Side-chain replacements in a minibinder against an archaeal 8-oxo-dGTP diphosphatase

An arginine on a target helix, near a strand bearing a phenylalanine and a lysine, marked the site studied here. The target was 8-oxo-dGTP diphosphatase from a Candidatus Woesearchaeota archaeon, possibly a single domain of the protein, and the binder was a 93-residue minibinder. All structures and binding effects were computed, not measured.

Target sequence: MPHRNVSIVIFYTGDGKLLLQDRKGIAKFGEDYDFFGGGIEEGEGPRQAILRELKEELDYVPHDLKFFKRFEFKIDANDSRTEYVFMSKSPKMGSIKVLEGKAAKLFTVQEALKLKLFPHDEDIIREFARAKGFLLQ

Starting binder sequence: MEFEFEFEYYGDPPEALERMLDEVLEAAEPKKNSGGDNDPFPFTPDELESMILMFLEIVEEYLEEAGSEEERRILKGYKREFLAILKEVREAQ

The two are predicted to dock like this:
Amino acid sequence: MPHRNVSIVIFYTGDGKLLLQDRKGIAKFGEDYDFFGGGIEEGEGPRQAILRELKEELDYVPHDLKFFKRFEFKIDANDSRTEYVFMSKSPKMGSIKVLEGKAAKLFTVQEALKLKLFPHDEDIIREFARAKGFLLQ
Amino acid sequence: MEFEFEFEYYGDPPEALERMLDEVLEAAEPKKNSGGDNDPFPFTPDELESMILMFLEIVEEYLEEAGSEEERRILKGYKREFLAILKEVREAQ
């Protein structure tokens, strides 16, 4: 059974919004939106992986990257993963180039929870919003 | 409540190591930030090096206890991250 280690980042604003990547047209599980991130490669740790992915996806290096939490998920009978979740203040939209996917968009937590998300992103968003004191309704 | 679970070194090694990395990287930041929000007692280079070396010993303990190739691969990644920071600290003197 293949197991994947991935790193993702939650970009958030001071007023409780999350920056998510539009996945329409490139989705793997029918998702419309997902966090930025990707697989951890041989020879790198989870933090190095997310920094590499952000350079590739956004041409961006966050200055305040911090670890949030590690999650273990089972996507289906043959796909499981460990997700290392980092957090950073959202970059301003004019300061990034979205090199993968259609675009990045800001959503409130409530809006994000109504989206067609990558599997288990809802669980991550709920835990993050709780930890930050963002409204979940 | 959240803090209790975030600081367990032996219950979830990758989470503990990520929090150690946060600590090291924050301690290694230049002190040009707004002074009111920062720790008034910055780490000296020797103190920062000692912290990184202590964390490397913890990584070695986790490696001795690892039960799978996947666990060992991830832990070796953390070792490389700490070693890279240590090298930068030593070279910035």

In the starting model, binder helix 1 lay across the target's Arg47, Lys66 and Phe67, and a binder loop reached the target's Arg70. Binder helix 3 met the target's Asn5 and the stretch from Gly43 to Gln48. Each round was built on, and compared with, the best design up to that point, called the reference.

Round 1. With L21Y, the binder likely ranked below the reference. Leu21, on binder helix 1, had only grazed the target's Arg47, and the tyrosine variant could not be placed reliably on the target. The larger ring may have been hard to accommodate at this edge of the interface. Leucine was retained.

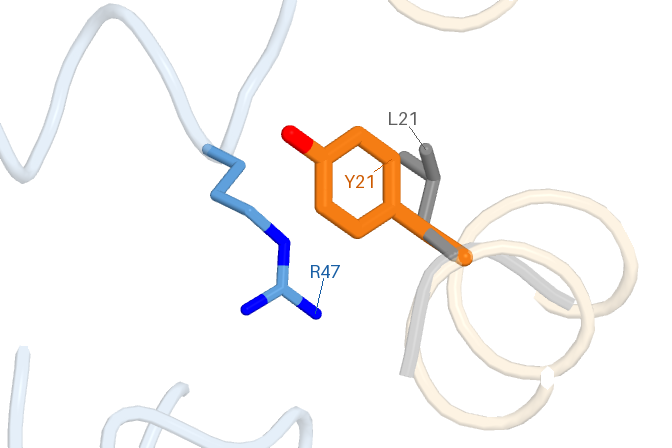
L21Y beside target Arg47, with the old side chain in gray, the new one in orange and target residues in blue. These views use one predicted model apiece and draw its polar contacts as dashes; the description keeps to bonds found in a majority of the models.

Round 2. E70S improved predicted binding and was carried forward. Glu70, on binder helix 3, had hydrogen-bonded to the target's Asn5, whereas the serine made no stable target contact. The pose shifted, and binder Glu81 gained packing against the target's Arg47 and hydrogen bonds to the backbone of Arg47 and Gln48. The shorter side chain may have let the helix settle more favorably.

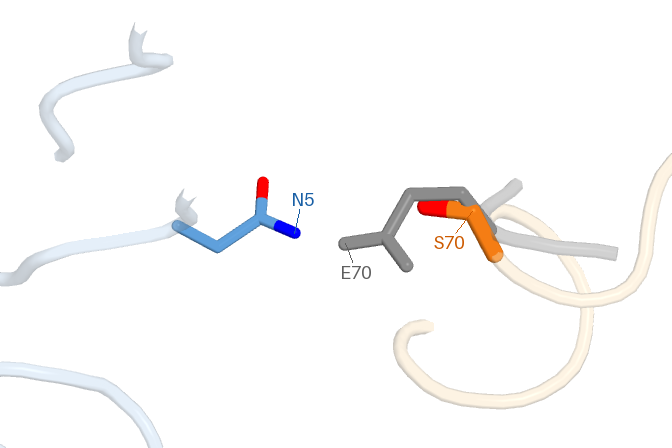
E70S with target Asn5.

Round 3. Set against the reference, L25W was computed to be worse and was dropped. Leu25, on binder helix 1, had rested against the target's Arg47, whose hydrocarbon stem can support a nonpolar neighbor. With tryptophan, no dependable binding arrangement emerged, possibly because the indole was too bulky.

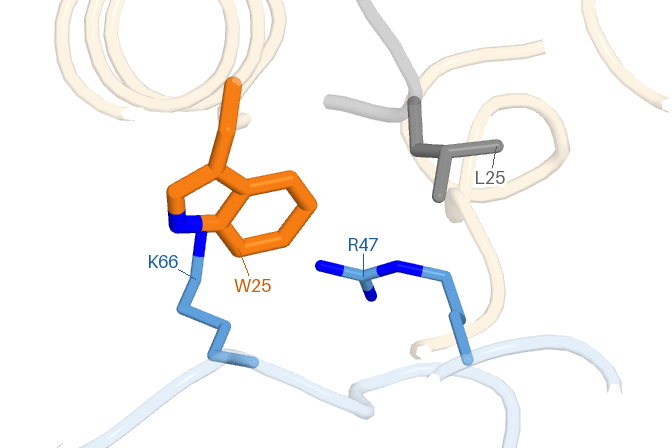
L25W, laid onto the earlier design's pose, with target Arg47 and Lys66.

Round 4. With E71D, the binder likely ranked above the reference, and the variant took its place. The replacement shortened a side chain on binder helix 3 while preserving its negative charge. Neither residue touched the target consistently, so the contacts did not explain the gain.

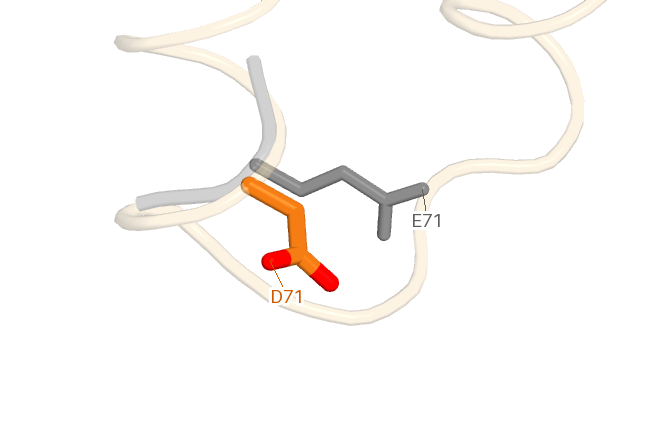
E71D, with no target residue close enough to be drawn.

Round 5. E18D greatly weakened predicted binding and was discarded. Glu18, on binder helix 1, had formed a salt bridge with the target's Arg47 and packed against its Phe67 and Phe86. Aspartate kept only the Phe67 contact. Elsewhere, binder Asp22 lost its salt bridge to Arg47, and binder Glu15 and Glu81 lost hydrogen bonds to the backbone of target Arg70 and Arg47, respectively. New contacts from binder Leu21 to Arg47 and binder Ser70 to target Asn5 did not compensate. A carboxylate held closer to the helix may have been poorly placed beside the aromatic rings.

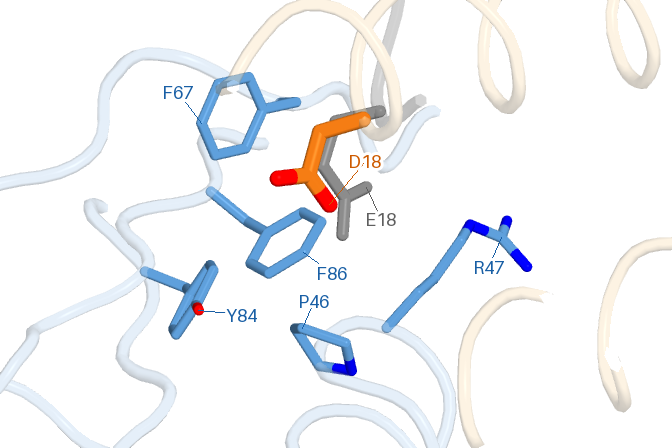
E18D with target Pro46, Arg47, Phe67, Tyr84 and Phe86.

Round 6. For P14A, the prediction was worse than for the reference, and proline stayed. Pro14, on binder helix 1, had packed against the target's Arg70 and Tyr84, but alanine reached only Tyr84. Binder Glu81 lost its contact with target Gly45 and its hydrogen bond to the Arg47 backbone, although binder Ser70 and Ile74 picked up target Asn5 and Pro46. The proline ring probably offered a better packing surface and a more rigid start to the helix.

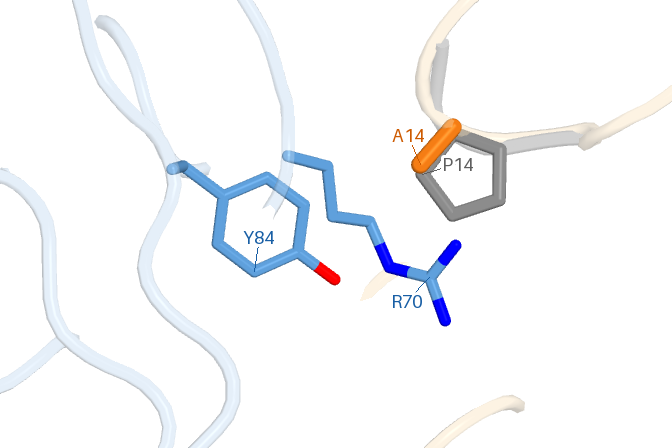
P14A with target Arg70 and Tyr84.

Round 7. With D22M, the binder likely ranked far below the reference, which was kept. Asp22, on binder helix 1, had formed a salt bridge with the target's Arg47, packed against its Lys66 and Phe67, and hydrogen-bonded to the Phe67 backbone. The methionine variant had no reliable pose. A long, nonpolar side chain was presumably a poor substitute for a carboxylate among these polar partners.

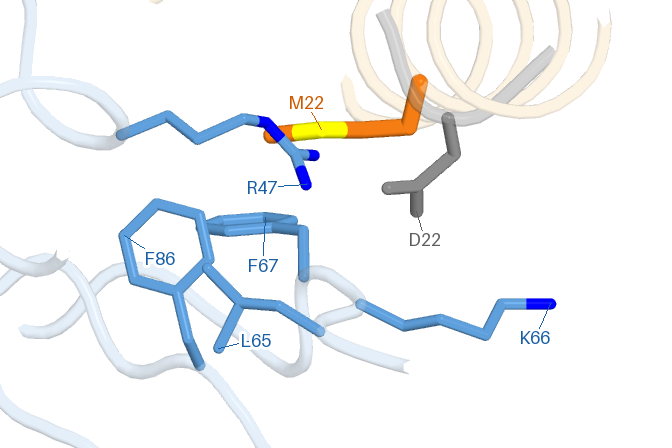
D22M, laid onto the earlier design's pose, with target Arg47, Leu65, Lys66, Phe67 and Phe86.

Round 8. L25Y weakened predicted binding and was not adopted. Like leucine, the tyrosine lay against the target's Arg47. However, binder Glu81 lost its packing on target Gly45 and its hydrogen bonds to the backbone of Arg47 and Gln48. Together with the tryptophan result, this suggested that a large ring here disturbed the fit around Arg47.

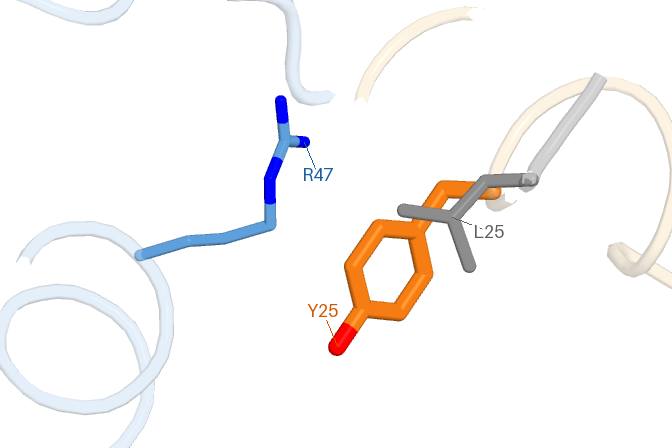
L25Y with target Arg47.

Round 9. Relative to the reference, E81F was computed to be far worse and was rejected. Glu81, on binder helix 3, had packed against the target's Gly45, Arg47 and Gln48 and hydrogen-bonded to their backbone. These residues lie where a target helix begins, a setting in which free amide groups typically welcome a carboxylate. Phenylalanine could offer no such bonds, and the variant's placement was uncertain.

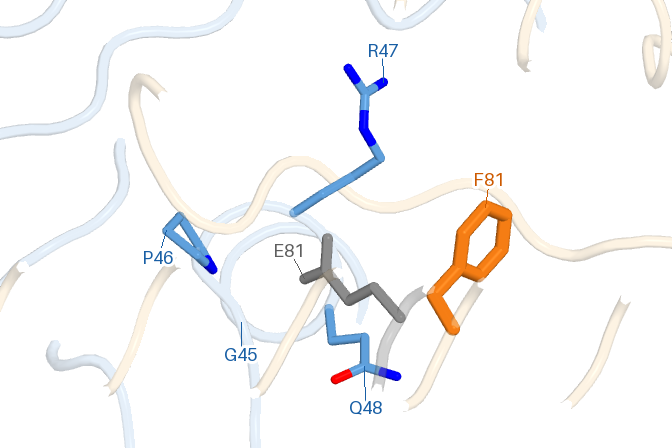
E81F, laid onto the earlier design's pose, with target Gly45, Pro46, Arg47 and Gln48.

Round 10. With E81S, the binder likely ranked far below the reference, so glutamate remained. The contacts from this position to the target's Gly45, Arg47 and Gln48 again gave way to an unreliable pose. Because a small polar residue fared poorly as well as a large nonpolar one, the position appeared to need glutamate's reach, its charge, or both.

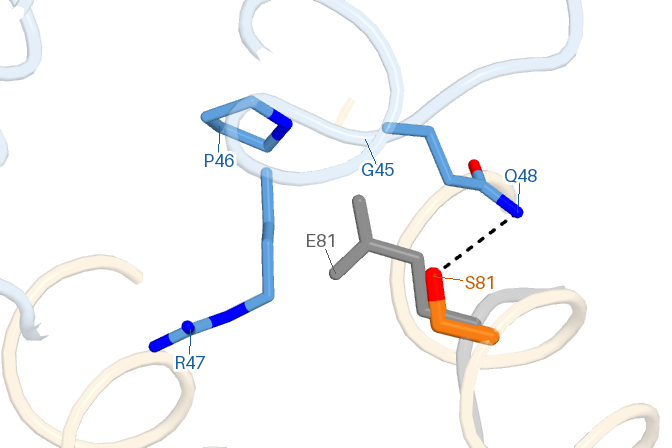
E81S with target Gly45, Pro46, Arg47 and Gln48.

Round 11. D22N weakened predicted binding and was set aside. Asparagine resembles aspartate in shape but is neutral, and it held none of the former contacts with the target's Arg47, Lys66 and Phe67. Binder Glu18 also lost its salt bridge to Arg47, and binder Arg80 and Glu81 came away from target Gly43 and Gly45. Binder Ser70 and Ile74 gained contacts with target Asn5 and Pro46. As with methionine, the missing carboxylate was a plausible cause.

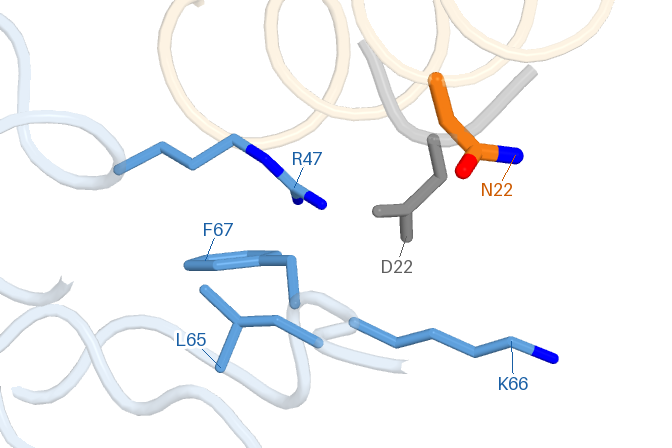
D22N with target Arg47, Leu65, Lys66 and Phe67.

Round 12. For R72K/Y78Q, the prediction was far better than for the reference, and both replacements on binder helix 3 were carried forward. Neither residue at position 72 made steady target contact, while Gln78 packed against the target's Pro46 as Tyr78 had. Binder Asp71 gained a salt bridge to target Arg70, binder Ser70 a hydrogen bond to target Asn5, and binder Glu18 packing on Pro46. Binder Pro14 lost contact with Arg70. The helix may have seated more closely, but the gain could not be assigned to either replacement alone.

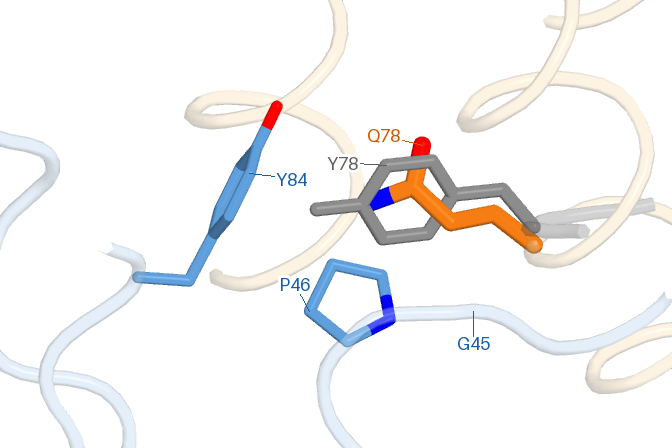
Y78Q with target Gly45, Pro46 and Tyr84.

Round 13. With L25V, the binder likely ranked alongside the reference, which remained unchanged. Valine preserved the leucine's packing against the target's Arg47. A smaller aliphatic side chain therefore seemed sufficient at a position where aromatic ones had been unfavorable.

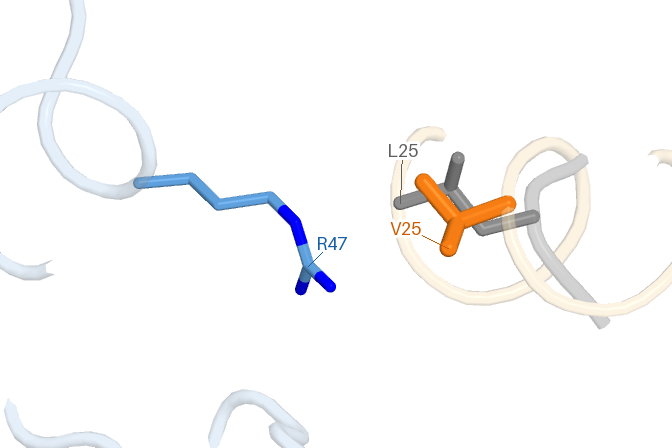
L25V with target Arg47.

Round 14. D12S improved predicted binding and became part of the reference. Asp12, in the binder loop before helix 1, had packed against the target's Arg70 and formed a salt bridge with it. Serine made a hydrogen bond to that arginine instead. With binder Asp71 already paired with Arg70, a neutral partner may have avoided crowding negative charges together.

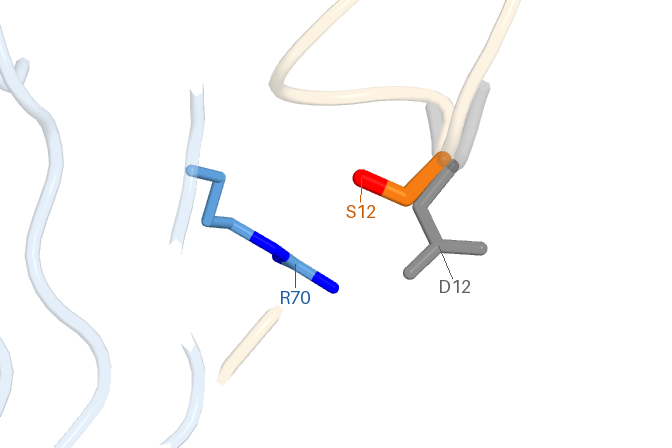
D12S with target Arg70.

Round 15. Compared with the reference, E18S was computed to be about equivalent and was not kept. By this stage, binder Glu18 packed against the target's Pro46, Phe67 and Phe86 without a salt bridge, and serine touched only Phe67. Binder Asp22 lost its salt bridge to target Arg47, while binder Leu21 gained packing on Arg47 and binder Glu81 a hydrogen bond to its backbone. Aspartate had fared much worse with similar contact losses, so short length alone did not explain round 5. Its charge, or the different reference, may have mattered.

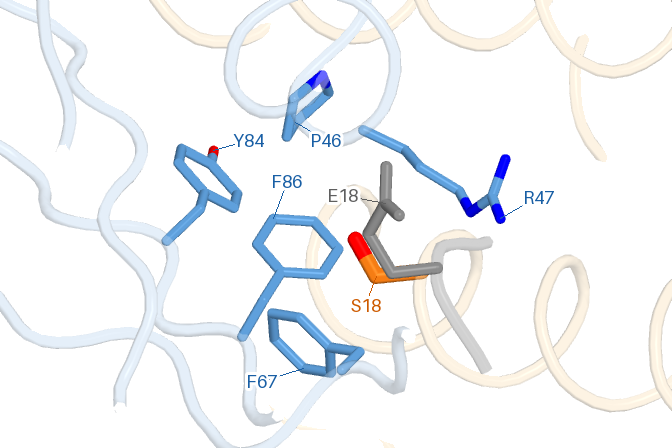
E18S with target Pro46, Arg47, Phe67, Tyr84 and Phe86.

Round 16. With D22P, the binder likely ranked far below the reference, and aspartate was retained. The contacts with the target's Arg47, Lys66 and Phe67 were replaced by no trustworthy pose. Like methionine and asparagine, proline removed the carboxylate, and it may also have distorted binder helix 1.

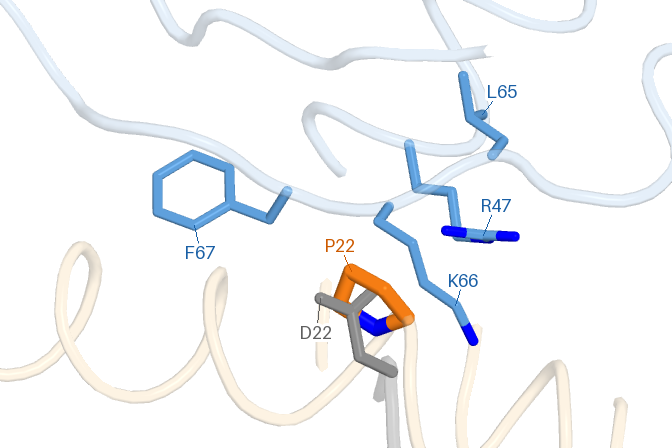
D22P, laid onto the earlier design's pose, with target Arg47, Leu65, Lys66 and Phe67.

Round 17. E26D had no appreciable effect on predicted binding and was not adopted. Glu26, on binder helix 1, had formed a salt bridge with the target's Lys66 in the starting design but now only brushed it. Aspartate restored the bridge. Such peripheral ion pairs compete with water, which may explain the lack of benefit.

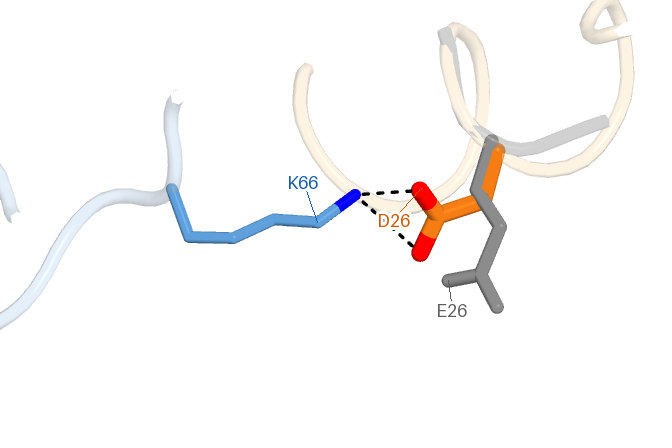
E26D with target Lys66.

Round 18. L25V, tried again on the current reference, was once more computed to be about equivalent. Valine and leucine both rested against the target's Arg47, consistent with modest aliphatic packing being enough here. Leucine was kept.

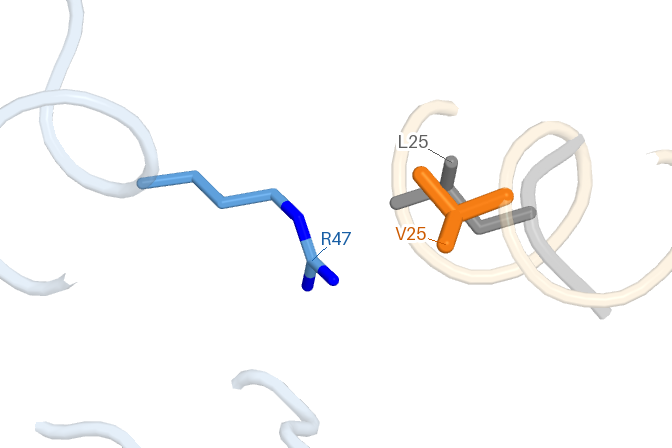
L25V with target Arg47.

The best design overall was the one reached in round 14, carrying D12S/E70S/E71D/R72K/Y78Q. It was predicted to bind far better than the starting design, and its interface was modelled with confidence.

Final binder sequence: MEFEFEFEYYGSPPEALERMLDEVLEAAEPKKNSGGDNDPFPFTPDELESMILMFLEIVEEYLEEAGSESDKRILKGQKREFLAILKEVREAQ

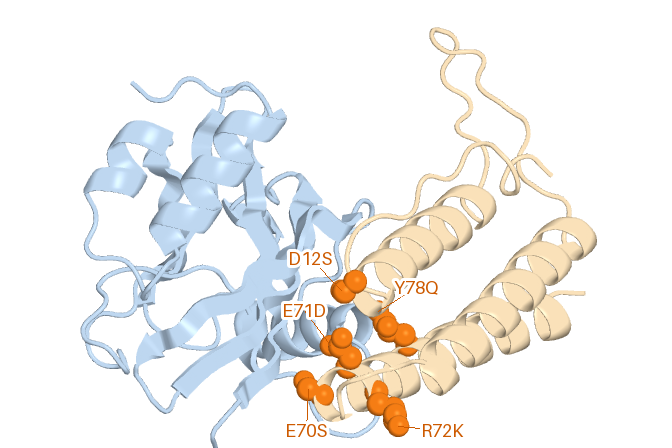
The whole final complex, with the target in pale blue, the binder in pale orange and side chains that differ from the start as orange spheres.

The predictions favored a binder with acidic side chains at positions 22 and 81, both close to the target's Arg47. Binder Asp22 paired with that arginine and bonded to the backbone of target Phe67. Binder Glu81 lay at the start of the target helix, although in the final model it packed against Arg47 and Gln48 without its earlier backbone hydrogen bonds. Every replacement tried at either position was unfavorable. On helix 1, the predictions also favored proline at position 14 against target Tyr84, leucine or valine at position 25 against Arg47, and glutamate or serine at position 18 beside Phe67. Either acid served at position 26.

Around the target's Arg70 and Asn5, the preferred binder residues were short and polar: Ser12 and Asp71 for the arginine, and Ser70 for the asparagine. Binder Gln78, against target Pro46, was favored as a pair with Lys72. The final interface also included binder Glu15 and Arg19 on target Phe67, binder Arg73 paired with target Glu42, binder Arg80 on target Gly43, and binder Ile74 against target Asn5, Ile40, Pro46 and Tyr84, though none of these positions was varied. The predictions argued against aromatic side chains at binder positions 21, 25 and 81, aspartate at 18, alanine at 14, and the loss of the carboxylate at 22 or 81.